# Design review: a nanobody against a PadR domain protein

The target is the transcription regulator PadR N-terminal domain-containing protein from Gammaproteobacteria.

Target sequence: MAEKEKFLGEFEQIVLLACIQLGTTAYGASLRQLLHDEIQRDVAIGALYSTLERLEKKGMVTSKFGEATAERGGKPKRFFEVTAKGQEALKRAREAMNTLWNGISIRQMDAQVKP

Starting nanobody, numbered sequentially along the chain: QVQLQESGGGLVQPGGSLRLSCAASGFTLSSFIMSWVRQAPGEGREWVSDILGPNGLIFYADSVKGRFTIARDNVKNTLYLLMDSLKSDDTAVYYCARLSIGAFLGRPGEVHWGQGTQVTVSS

Backbone model:
């Protein structure tokens, strides 16, 4: 019997984390800005939405349109929120990595910190 | 500017409990990935727990799962680590940290550290 369970890809994990960190303000532009600031990556808006829509089809995020604003001609923002299913998928991915992280130095990412 | 100040460490018997606090200033806790990390004498740093997002998504290292609880109080802008069923190998300096997404994922990324608080578990 072939295994059908899928692990989140790295970019899917990054997108879910960005959505969680932004909370109720997670939409295209804010997500792109966070990813630029946090991982120094300029993600094409189309690639970001493609990933978000794939996650939504999997039930890992939901979206809703916010209130129209005068900014940008009254177009409403599409906000994203991570579901319980998405959170559980992220936890599974992190738990699969936890043994490696405890044995490999995530701690080494900040080698200059001194107590 | 970002400041993290841990407190609540001390000497405790095996099986005992402690609550660590981390007072944060210069930023809003719920807007960032916050972690507890510990370092035993002569060892590297060991990740203990994370909390992230406004709704508080939580992760624990296997070594503390079921015994430790991370929490935060967004009104006081304070992070907590509630430690129960303490064992001698929990002895370490405990640090509060603010992580970028990159650092959380094991990539190059910014980390802000507190000064640490000593926890000693001995009979």
């Amino acid at each position: 019997m072939a295994e059908k369970e899928k692990f989140l890809g790295e970019f899917e994990q990054i997108v879910l984390l960005a959505c969680i960190q932004l909370g109720t303000t997670a939409y295209g532009a804010s997500l792109r800005q966070l990813l630029h600031d946090e991982i120094q990556r300029d993600v094409a808006i189309g690639a970001l939405y493609s990933t978000l829509e794939r996650l939504e089809k999997k039930g890992m995020v939901t979206s809703k349109f916010g209130e129209a604003t005068a900014e940008r001609g009254g177009k409403p923002k599409r906000f994203f929120e991570v579901t319980a299913k998405g959170q559980e998928a992220l936890k599974r991915a992190r738990e699969a990595m936890n043994t490696l992280w405890n044995g490999i130095s995530i701690r080494q990412m900040d080698a200059q910190v001194k107590p | 500017q970002v400041q993290l100040q841990e407190s609540g460490g001390g000497l405790v018997q095996p099986g005992g409990s402690l609550r660590l606090s981390c007072a944060a200033s210069g930023f809003t806790l719920s807007s960032f990935i916050m972690s507890w990390v510990r370092q035993a004498p002569g060892e590297g740093r060991e990740w203990v727990s994370d909390i992230l997002g406004p709704n508080g998504l939580i992760f624990y290292a296997d070594s503390v799962k079921g015994r430790f609880t991370i929490a935060r109080d967004n009104v006081k802008n304070t992070l907590y680590l509630l430690m129960d069923s303490l064992k001698s190998d929990d002895t370490a300096v405990y640090y509060c940290a603010r992580l970028s997404i990159g650092a959380f994922l094991g990539r190059p990324g910014e980390v802000h550290w507190g000064q640490g608080t000593q926890v000693t578990v001995s009979s």

The structures and effects on binding described here are a prediction model's educated guesses, and none has been measured.

## CDR3 and the CDR2 turn

The first mutant combines p.Pro54Asn, p.Ile101Tyr and p.Leu105Trp, and comes out far behind the starting design in the prediction. Originally, binder Pro54 rests on target Gln21 and Gly23, while binder Ile101 and Leu105 cover a hydrophobic patch formed by target Ile14, Leu17 and Ile39. Two large rings may crowd that patch, but the mutant has no reliable pose to show it.

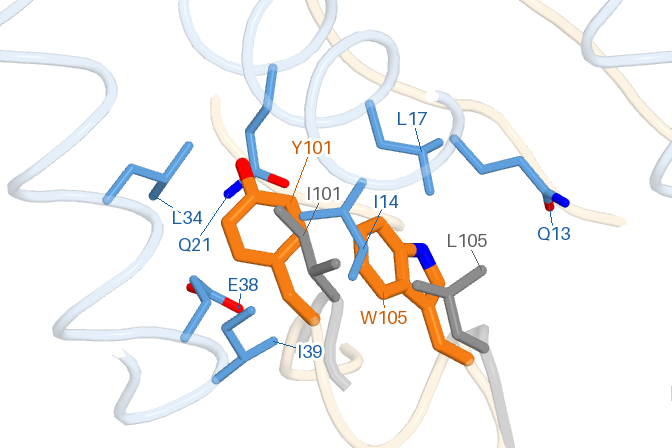
Swaps p.Ile101Tyr and p.Leu105Trp are laid onto the earlier pose near target Ile14, Leu17 and Ile39, with old side chains gray, new ones orange and target residues blue. Dashes in these pictures mark polar contacts in a single prediction; the text goes by what most predictions agree on, which may be fewer bonds.

Pairing p.Ile101Arg with p.Gly102Pro also lands far behind, with no dependable placement. Binder Ile101 had supplied nonpolar packing and a backbone hydrogen bond to target Glu38, and binder Gly102 had grazed target Ile39. A charge on this patch or a stiffened loop could each be responsible.

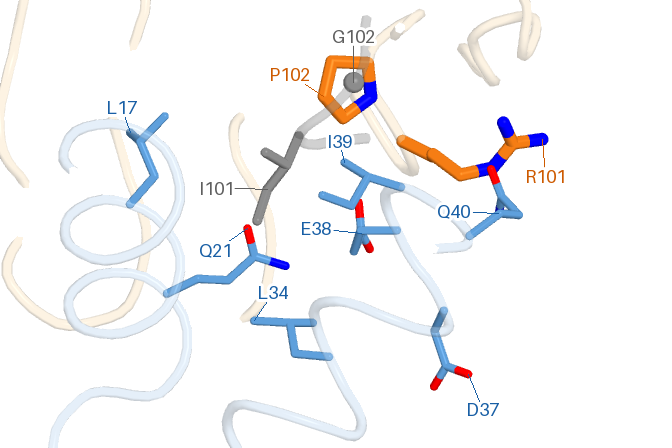
Swaps p.Ile101Arg and p.Gly102Pro are overlaid on the earlier pose beside target Leu17, Glu38 and Ile39.

With p.Phe104Gly and p.Arg107Gly, the prediction puts the mutant far behind. The swaps remove a ring lying against target Leu17 and Arg94 and a salt bridge to target Glu10. Glycine can replace neither and probably loosens CDR3, though the resulting complex is too uncertain to read.

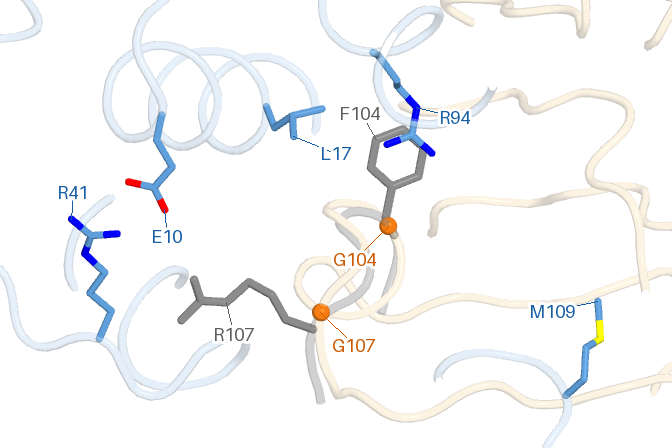
Swaps p.Phe104Gly and p.Arg107Gly appear with target Glu10, Leu17 and Arg94.

## CDR2 and the target helix around Lys91

The mutant carrying p.Asn55Gln and p.Phe59Tyr comes out ahead in the prediction and becomes the running best. Binder Asn55 had no steady partner, and glutamine just reaches target Thr24. Binder Tyr59 keeps the ring's packing against target Leu90 and Lys91, gives up Arg94, and hydrogen-bonds to the target's Gln87 backbone. The pose shifts, and binder Lys65 loses its salt bridge to target Glu95 and approaches the like-charged Lys91. The new hydrogen bond may offset those costs, but neither swap is tested alone.

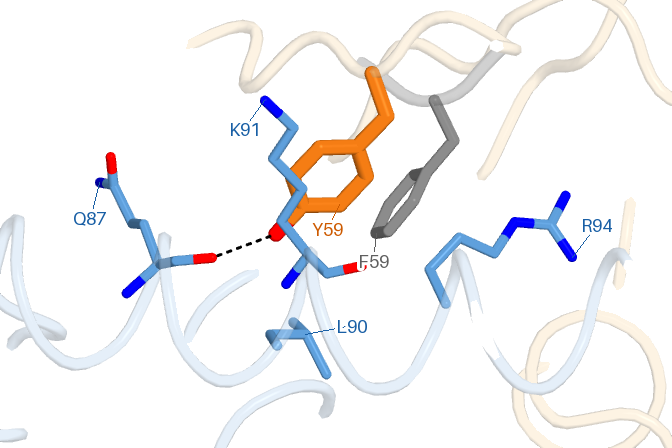
Swap p.Phe59Tyr is shown with target Gln87, Leu90, Lys91 and Arg94.

Adding p.Phe32Gln, p.Tyr59Asn and p.Ala103Gln leaves the design far behind the new running best. Binder Phe32 and Ala103 had only brushed target Gln21 and Trp101, respectively. No trustworthy pose emerges, but losing the well-packed ring at binder position 59 seems the likeliest cost.

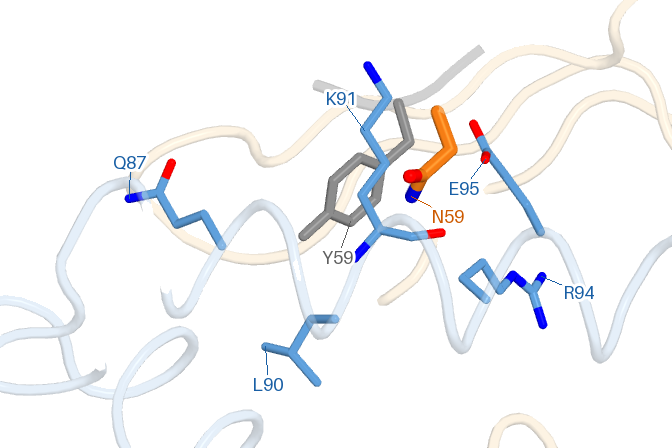
Swap p.Tyr59Asn is drawn beside target Gln87, Leu90 and Lys91.

## CDR3 and the target helix around Leu17

Three adjacent swaps, p.Leu105Tyr, p.Gly106Phe and p.Arg107Tyr, come out far behind and leave the pose unresolved. Binder Leu105 had fitted against target Gln13, Ile14 and Leu17, with binder Gly106 skimming target Met97 and Trp101. A run of aromatics may be too bulky here, and it also removes the charge that paired with target Glu10.

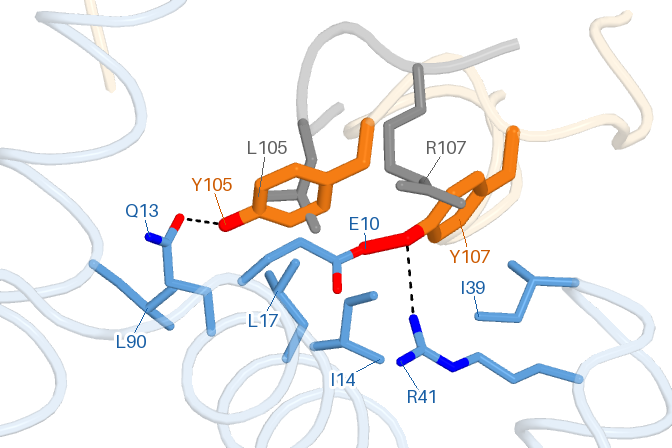
Swaps p.Leu105Tyr and p.Arg107Tyr appear near target Glu10, Gln13, Ile14 and Leu17.

The combination of p.Leu52Ile and p.Ile101Phe falls behind in the prediction. Binder position 52 still meets target Ile20. Binder Phe101 keeps the isoleucine's packing partners and adds target Leu34, but loses the backbone hydrogen bond to target Glu38. As the pose shifts, binder Tyr59 loses its hydrogen bond and binder Gln55 gains one to the target's Val82 backbone. The larger ring may fit only by displacing the nanobody.

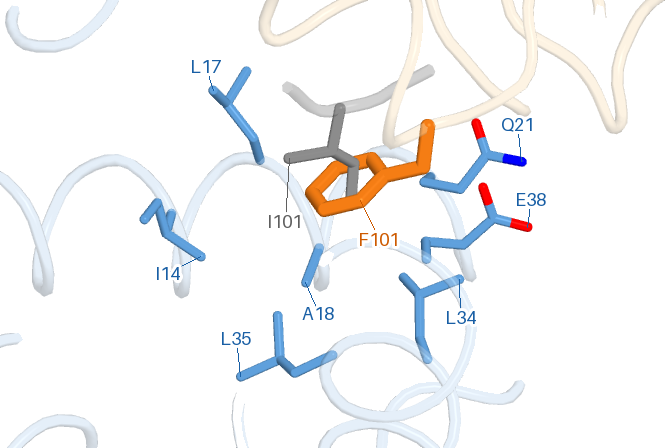
Swap p.Ile101Phe is shown among target Leu17, Ala18, Gln21, Leu34 and Glu38.

## The CDR2 strand and the flanks of CDR3

Together, p.Tyr59Thr and p.Leu99Tyr put the mutant behind. Binder Thr59 contacts target Lys91 and Arg94 but misses Leu90 and the Gln87 backbone. Binder Tyr99 exchanges the leucine's packing against target Trp101 for a glancing contact with Gln112. The shifted pose restores the salt bridge from binder Lys65 but draws binder Leu52 and Leu57 off target Ile20, suggesting that this charge pair cannot repay the lost packing.

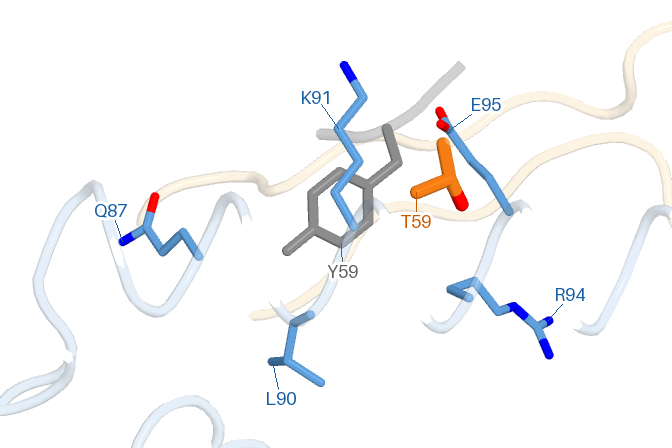
Swap p.Tyr59Thr is drawn with target Gln87, Leu90, Lys91 and Arg94.

A mutant with p.Leu105Met, p.Arg107Ser and p.Gly109Tyr trails by a wide margin and cannot be placed with confidence. Binder Gly109 had no steady contact. Losing the salt bridge to target Glu10 and the branched leucine against target Ile14 and Leu17 are plausible causes, as is a change in loop shape.

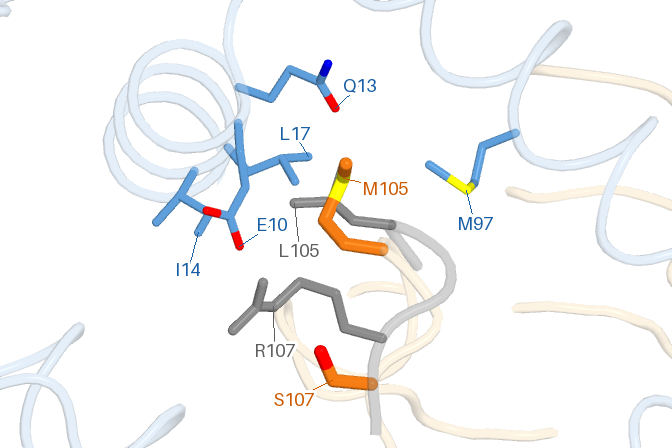
Swaps p.Leu105Met and p.Arg107Ser appear beside target Glu10, Ile14 and Leu17.

The prediction places p.Phe32His, p.Leu57Thr and p.Tyr59Asn, taken together, far behind. Binder Phe32 had been marginal, but binder Leu57 had leaned on target Ile20 and Gln87, next to the ring covering target Leu90 and Lys91. Smaller polar side chains probably cover this surface poorly, though there is no reliable pose to inspect.

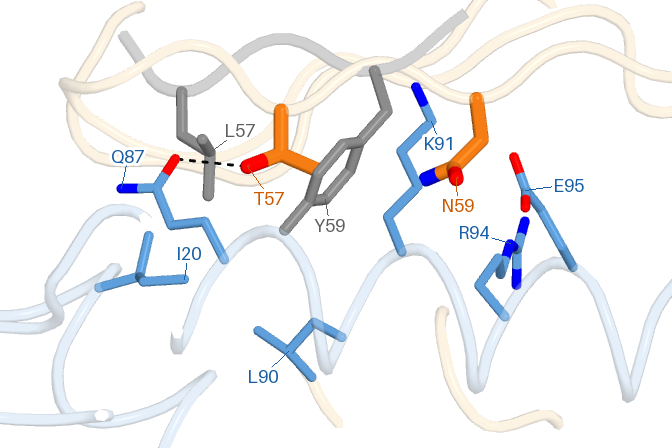
Swaps p.Tyr59Asn and p.Leu57Thr are shown with target Ile20, Gln87, Leu90 and Lys91.

## Target Arg94 and the surrounding rim

Introducing p.Asp50Trp and p.Gln55Tyr leaves the design behind the running best. The salt bridge from binder Asp50 to target Arg94 gives way to faint contacts with Arg94 and Asn98, and binder Tyr55 merely brushes target Gln87. In the shifted pose, binder Trp47 also leaves target Arg94 and Asn98 for Asn102. Bulk appears to be a poor substitute for the charge pair.

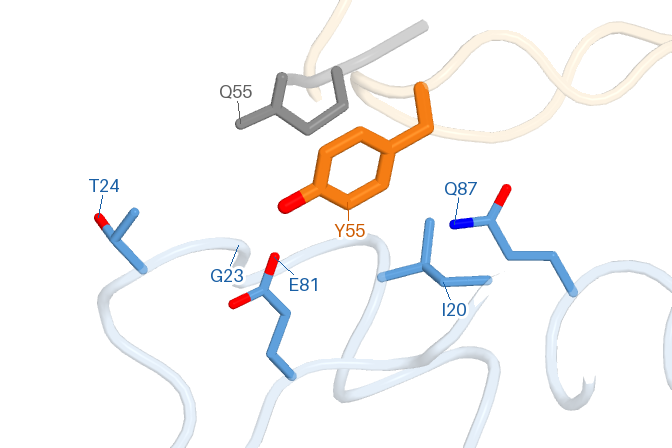
Swap p.Gln55Tyr is drawn near target Thr24, Glu81 and Gln87.

The pair p.Tyr59Phe and p.Arg107Gly comes out behind. Binder Phe59 loses the hydrogen bond but still lies along the target helix, and binder Lys65 regains target Glu95. Binder Gly107 cannot pair with target Glu10, and binder Leu99 slips off target Trp101. Since the ring stays packed, the missing arginine is the stronger suspect.

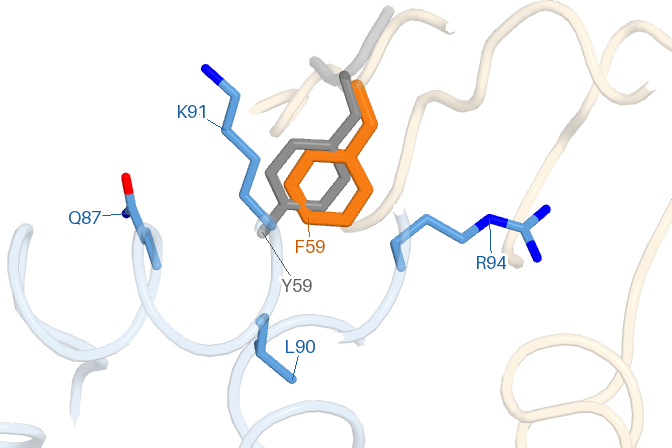
Swap p.Tyr59Phe appears with target Gln87, Leu90, Lys91 and Arg94.

When p.Ser35Met accompanies p.Tyr59Phe, the mutant drops far behind. The phenylalanine again meets target Leu90, Lys91 and Arg94. Binder Met35 grazes target Arg94, as serine did, and also Met109. The pose shifts, but these contacts do not explain so large a drop.

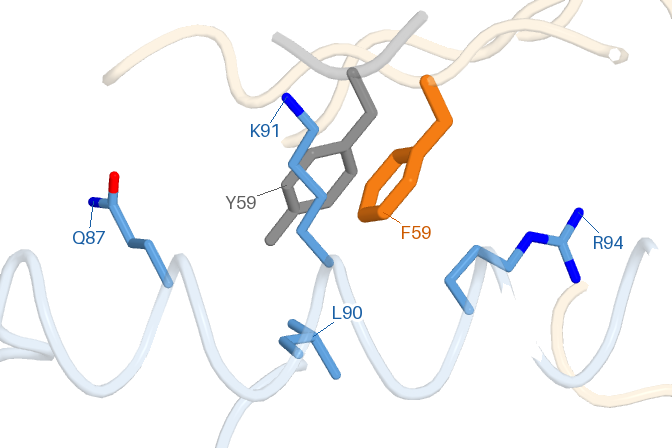
Swap p.Tyr59Phe in this mutant is shown against target Gln87, Leu90, Lys91 and Arg94.

With p.Ser31Arg and p.Asp50Ser, the design finishes behind in the prediction. Binder Arg31 hydrogen-bonds to target Gln21 through its backbone, which requires no arginine, while binder Ser50 has no steady partner. Binder Tyr59 also loses its hydrogen bond, and binder Leu99 its packing. Both mutants that replace Asp50 trail, which suggests that its salt bridge to target Arg94 helps hold the pose.

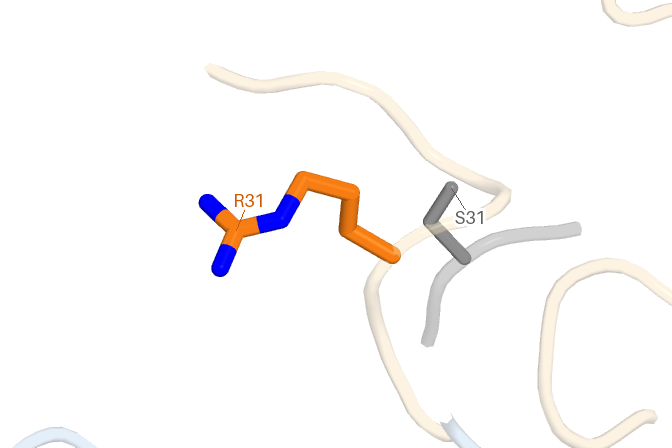
Swap p.Ser31Arg is shown with no target residue near enough to draw.

## The CDR2 and CDR3 faces together

Combining p.Tyr59Ile, p.Ile101Arg and p.Leu105Trp sends the mutant far behind, without a credible pose. It loses the ring against target Leu90 and Lys91 along with both aliphatic side chains on target Leu17. Both CDR3 swaps also occur in earlier mutants that trail badly, consistent with a patch that disfavors charge and bulk.

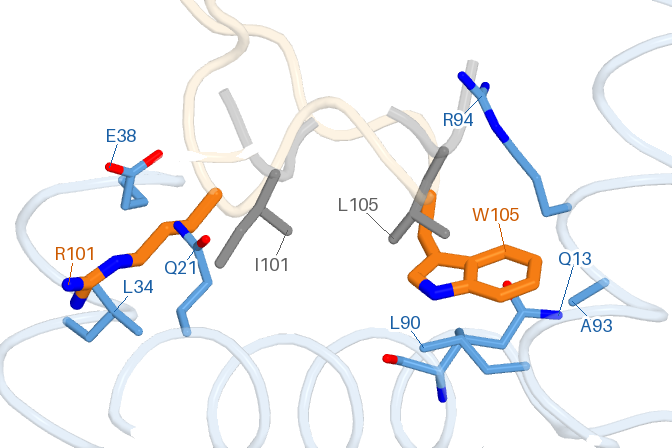
Swaps p.Ile101Arg and p.Leu105Trp are laid onto the earlier pose near target Gln13, Gln21, Glu38 and Arg94.

The mutant with p.Leu57Val, p.Tyr59Phe and p.Gly102Leu moves ahead in the prediction, and all three swaps enter the running best. Binder Val57 retains target Ile20 and Gln87, and binder Phe59 lies against target Gln87, Leu90 and Lys91 without a hydrogen bond. Binder Leu102 now rests on target Ile39, where glycine had no steady contact. Binder Asp62 gains a salt bridge to target Lys91, although binder Ile101 loses its backbone bond to target Glu38. Wider hydrophobic coverage and the new charge pair may explain the gain, but the credit cannot be divided.

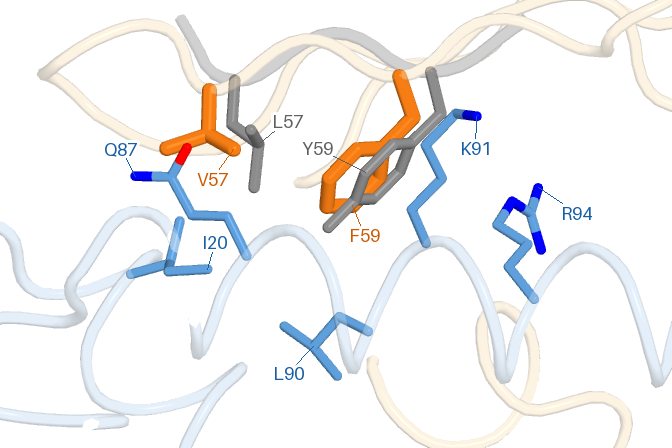
Swaps p.Tyr59Phe and p.Leu57Val appear with target Ile20, Gln87, Leu90 and Lys91.

On that background, p.Gly53Trp with p.Phe59Tyr comes out behind. Tyrosine recovers the bond to the target's Gln87 backbone, and tryptophan presses against target Leu17, Ile20 and Gln21, where glycine made little contact. However, binder Ser31 loses its hydrogen bond to target Gln21, and binder Leu52 and Pro54 lose target Ile20 and Leu22, respectively. The indole seems to gain its contacts at its neighbors' expense.

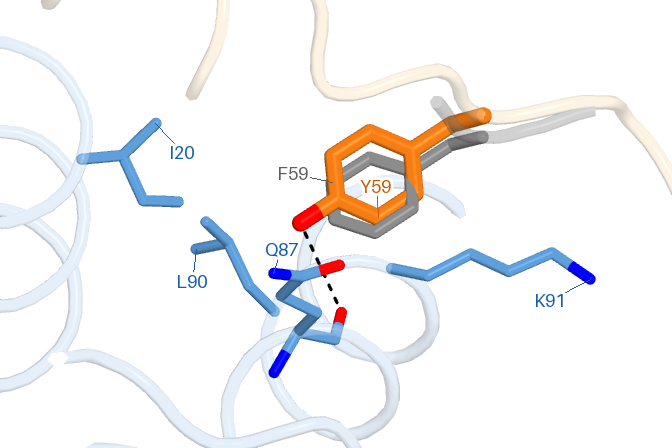
Swap p.Phe59Tyr is drawn beside target Ile20, Gln87, Leu90 and Lys91.

## The whole interface

The best design carries p.Asn55Gln, p.Leu57Val and p.Gly102Leu, with position 59 back at its original phenylalanine. It comes out far ahead of the start in the prediction, with a confidently modelled interface.

Final sequence: QVQLQESGGGLVQPGGSLRLSCAASGFTLSSFIMSWVRQAPGEGREWVSDILGPQGVIFYADSVKGRFTIARDNVKNTLYLLMDSLKSDDTAVYYCARLSILAFLGRPGEVHWGQGTQVTVSS

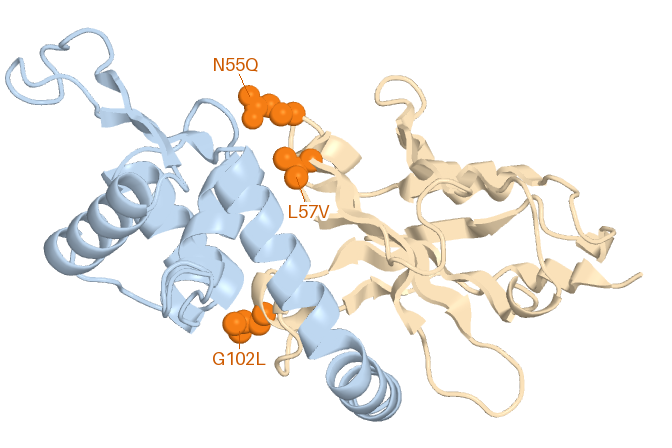
The final complex shows the target in pale blue and the binder in pale orange, with side chains that differ from the start as orange spheres.

The predictions favor a hydrophobic CDR3 over target Ile14, Leu17 and Ile39, with branched aliphatic side chains at binder positions 101, 102 and 105 and a phenylalanine at 104. In CDR2, they favor compact nonpolar residues at 52 and 57 against target Ile20, and an aromatic ring at 59 against target Leu90 and Lys91. Phenylalanine and tyrosine each serve there in a running best, so the hydroxyl looks optional. Matched charges complete the interface: binder Asp50 with target Arg94, binder Arg107 with target Glu10, and perhaps binder Asp62 with target Lys91.

The predictions disfavor breaking the Asp50 or Arg107 salt bridges, removing the rings at binder positions 59 and 104, putting charge at 101 or large aromatics at 101 and 105, and enlarging 35 or 53. Because every mutant carries several swaps, these preferences are inferences. Added bulk looks most promising where it reaches nonpolar surface and leaves neighboring packing in place.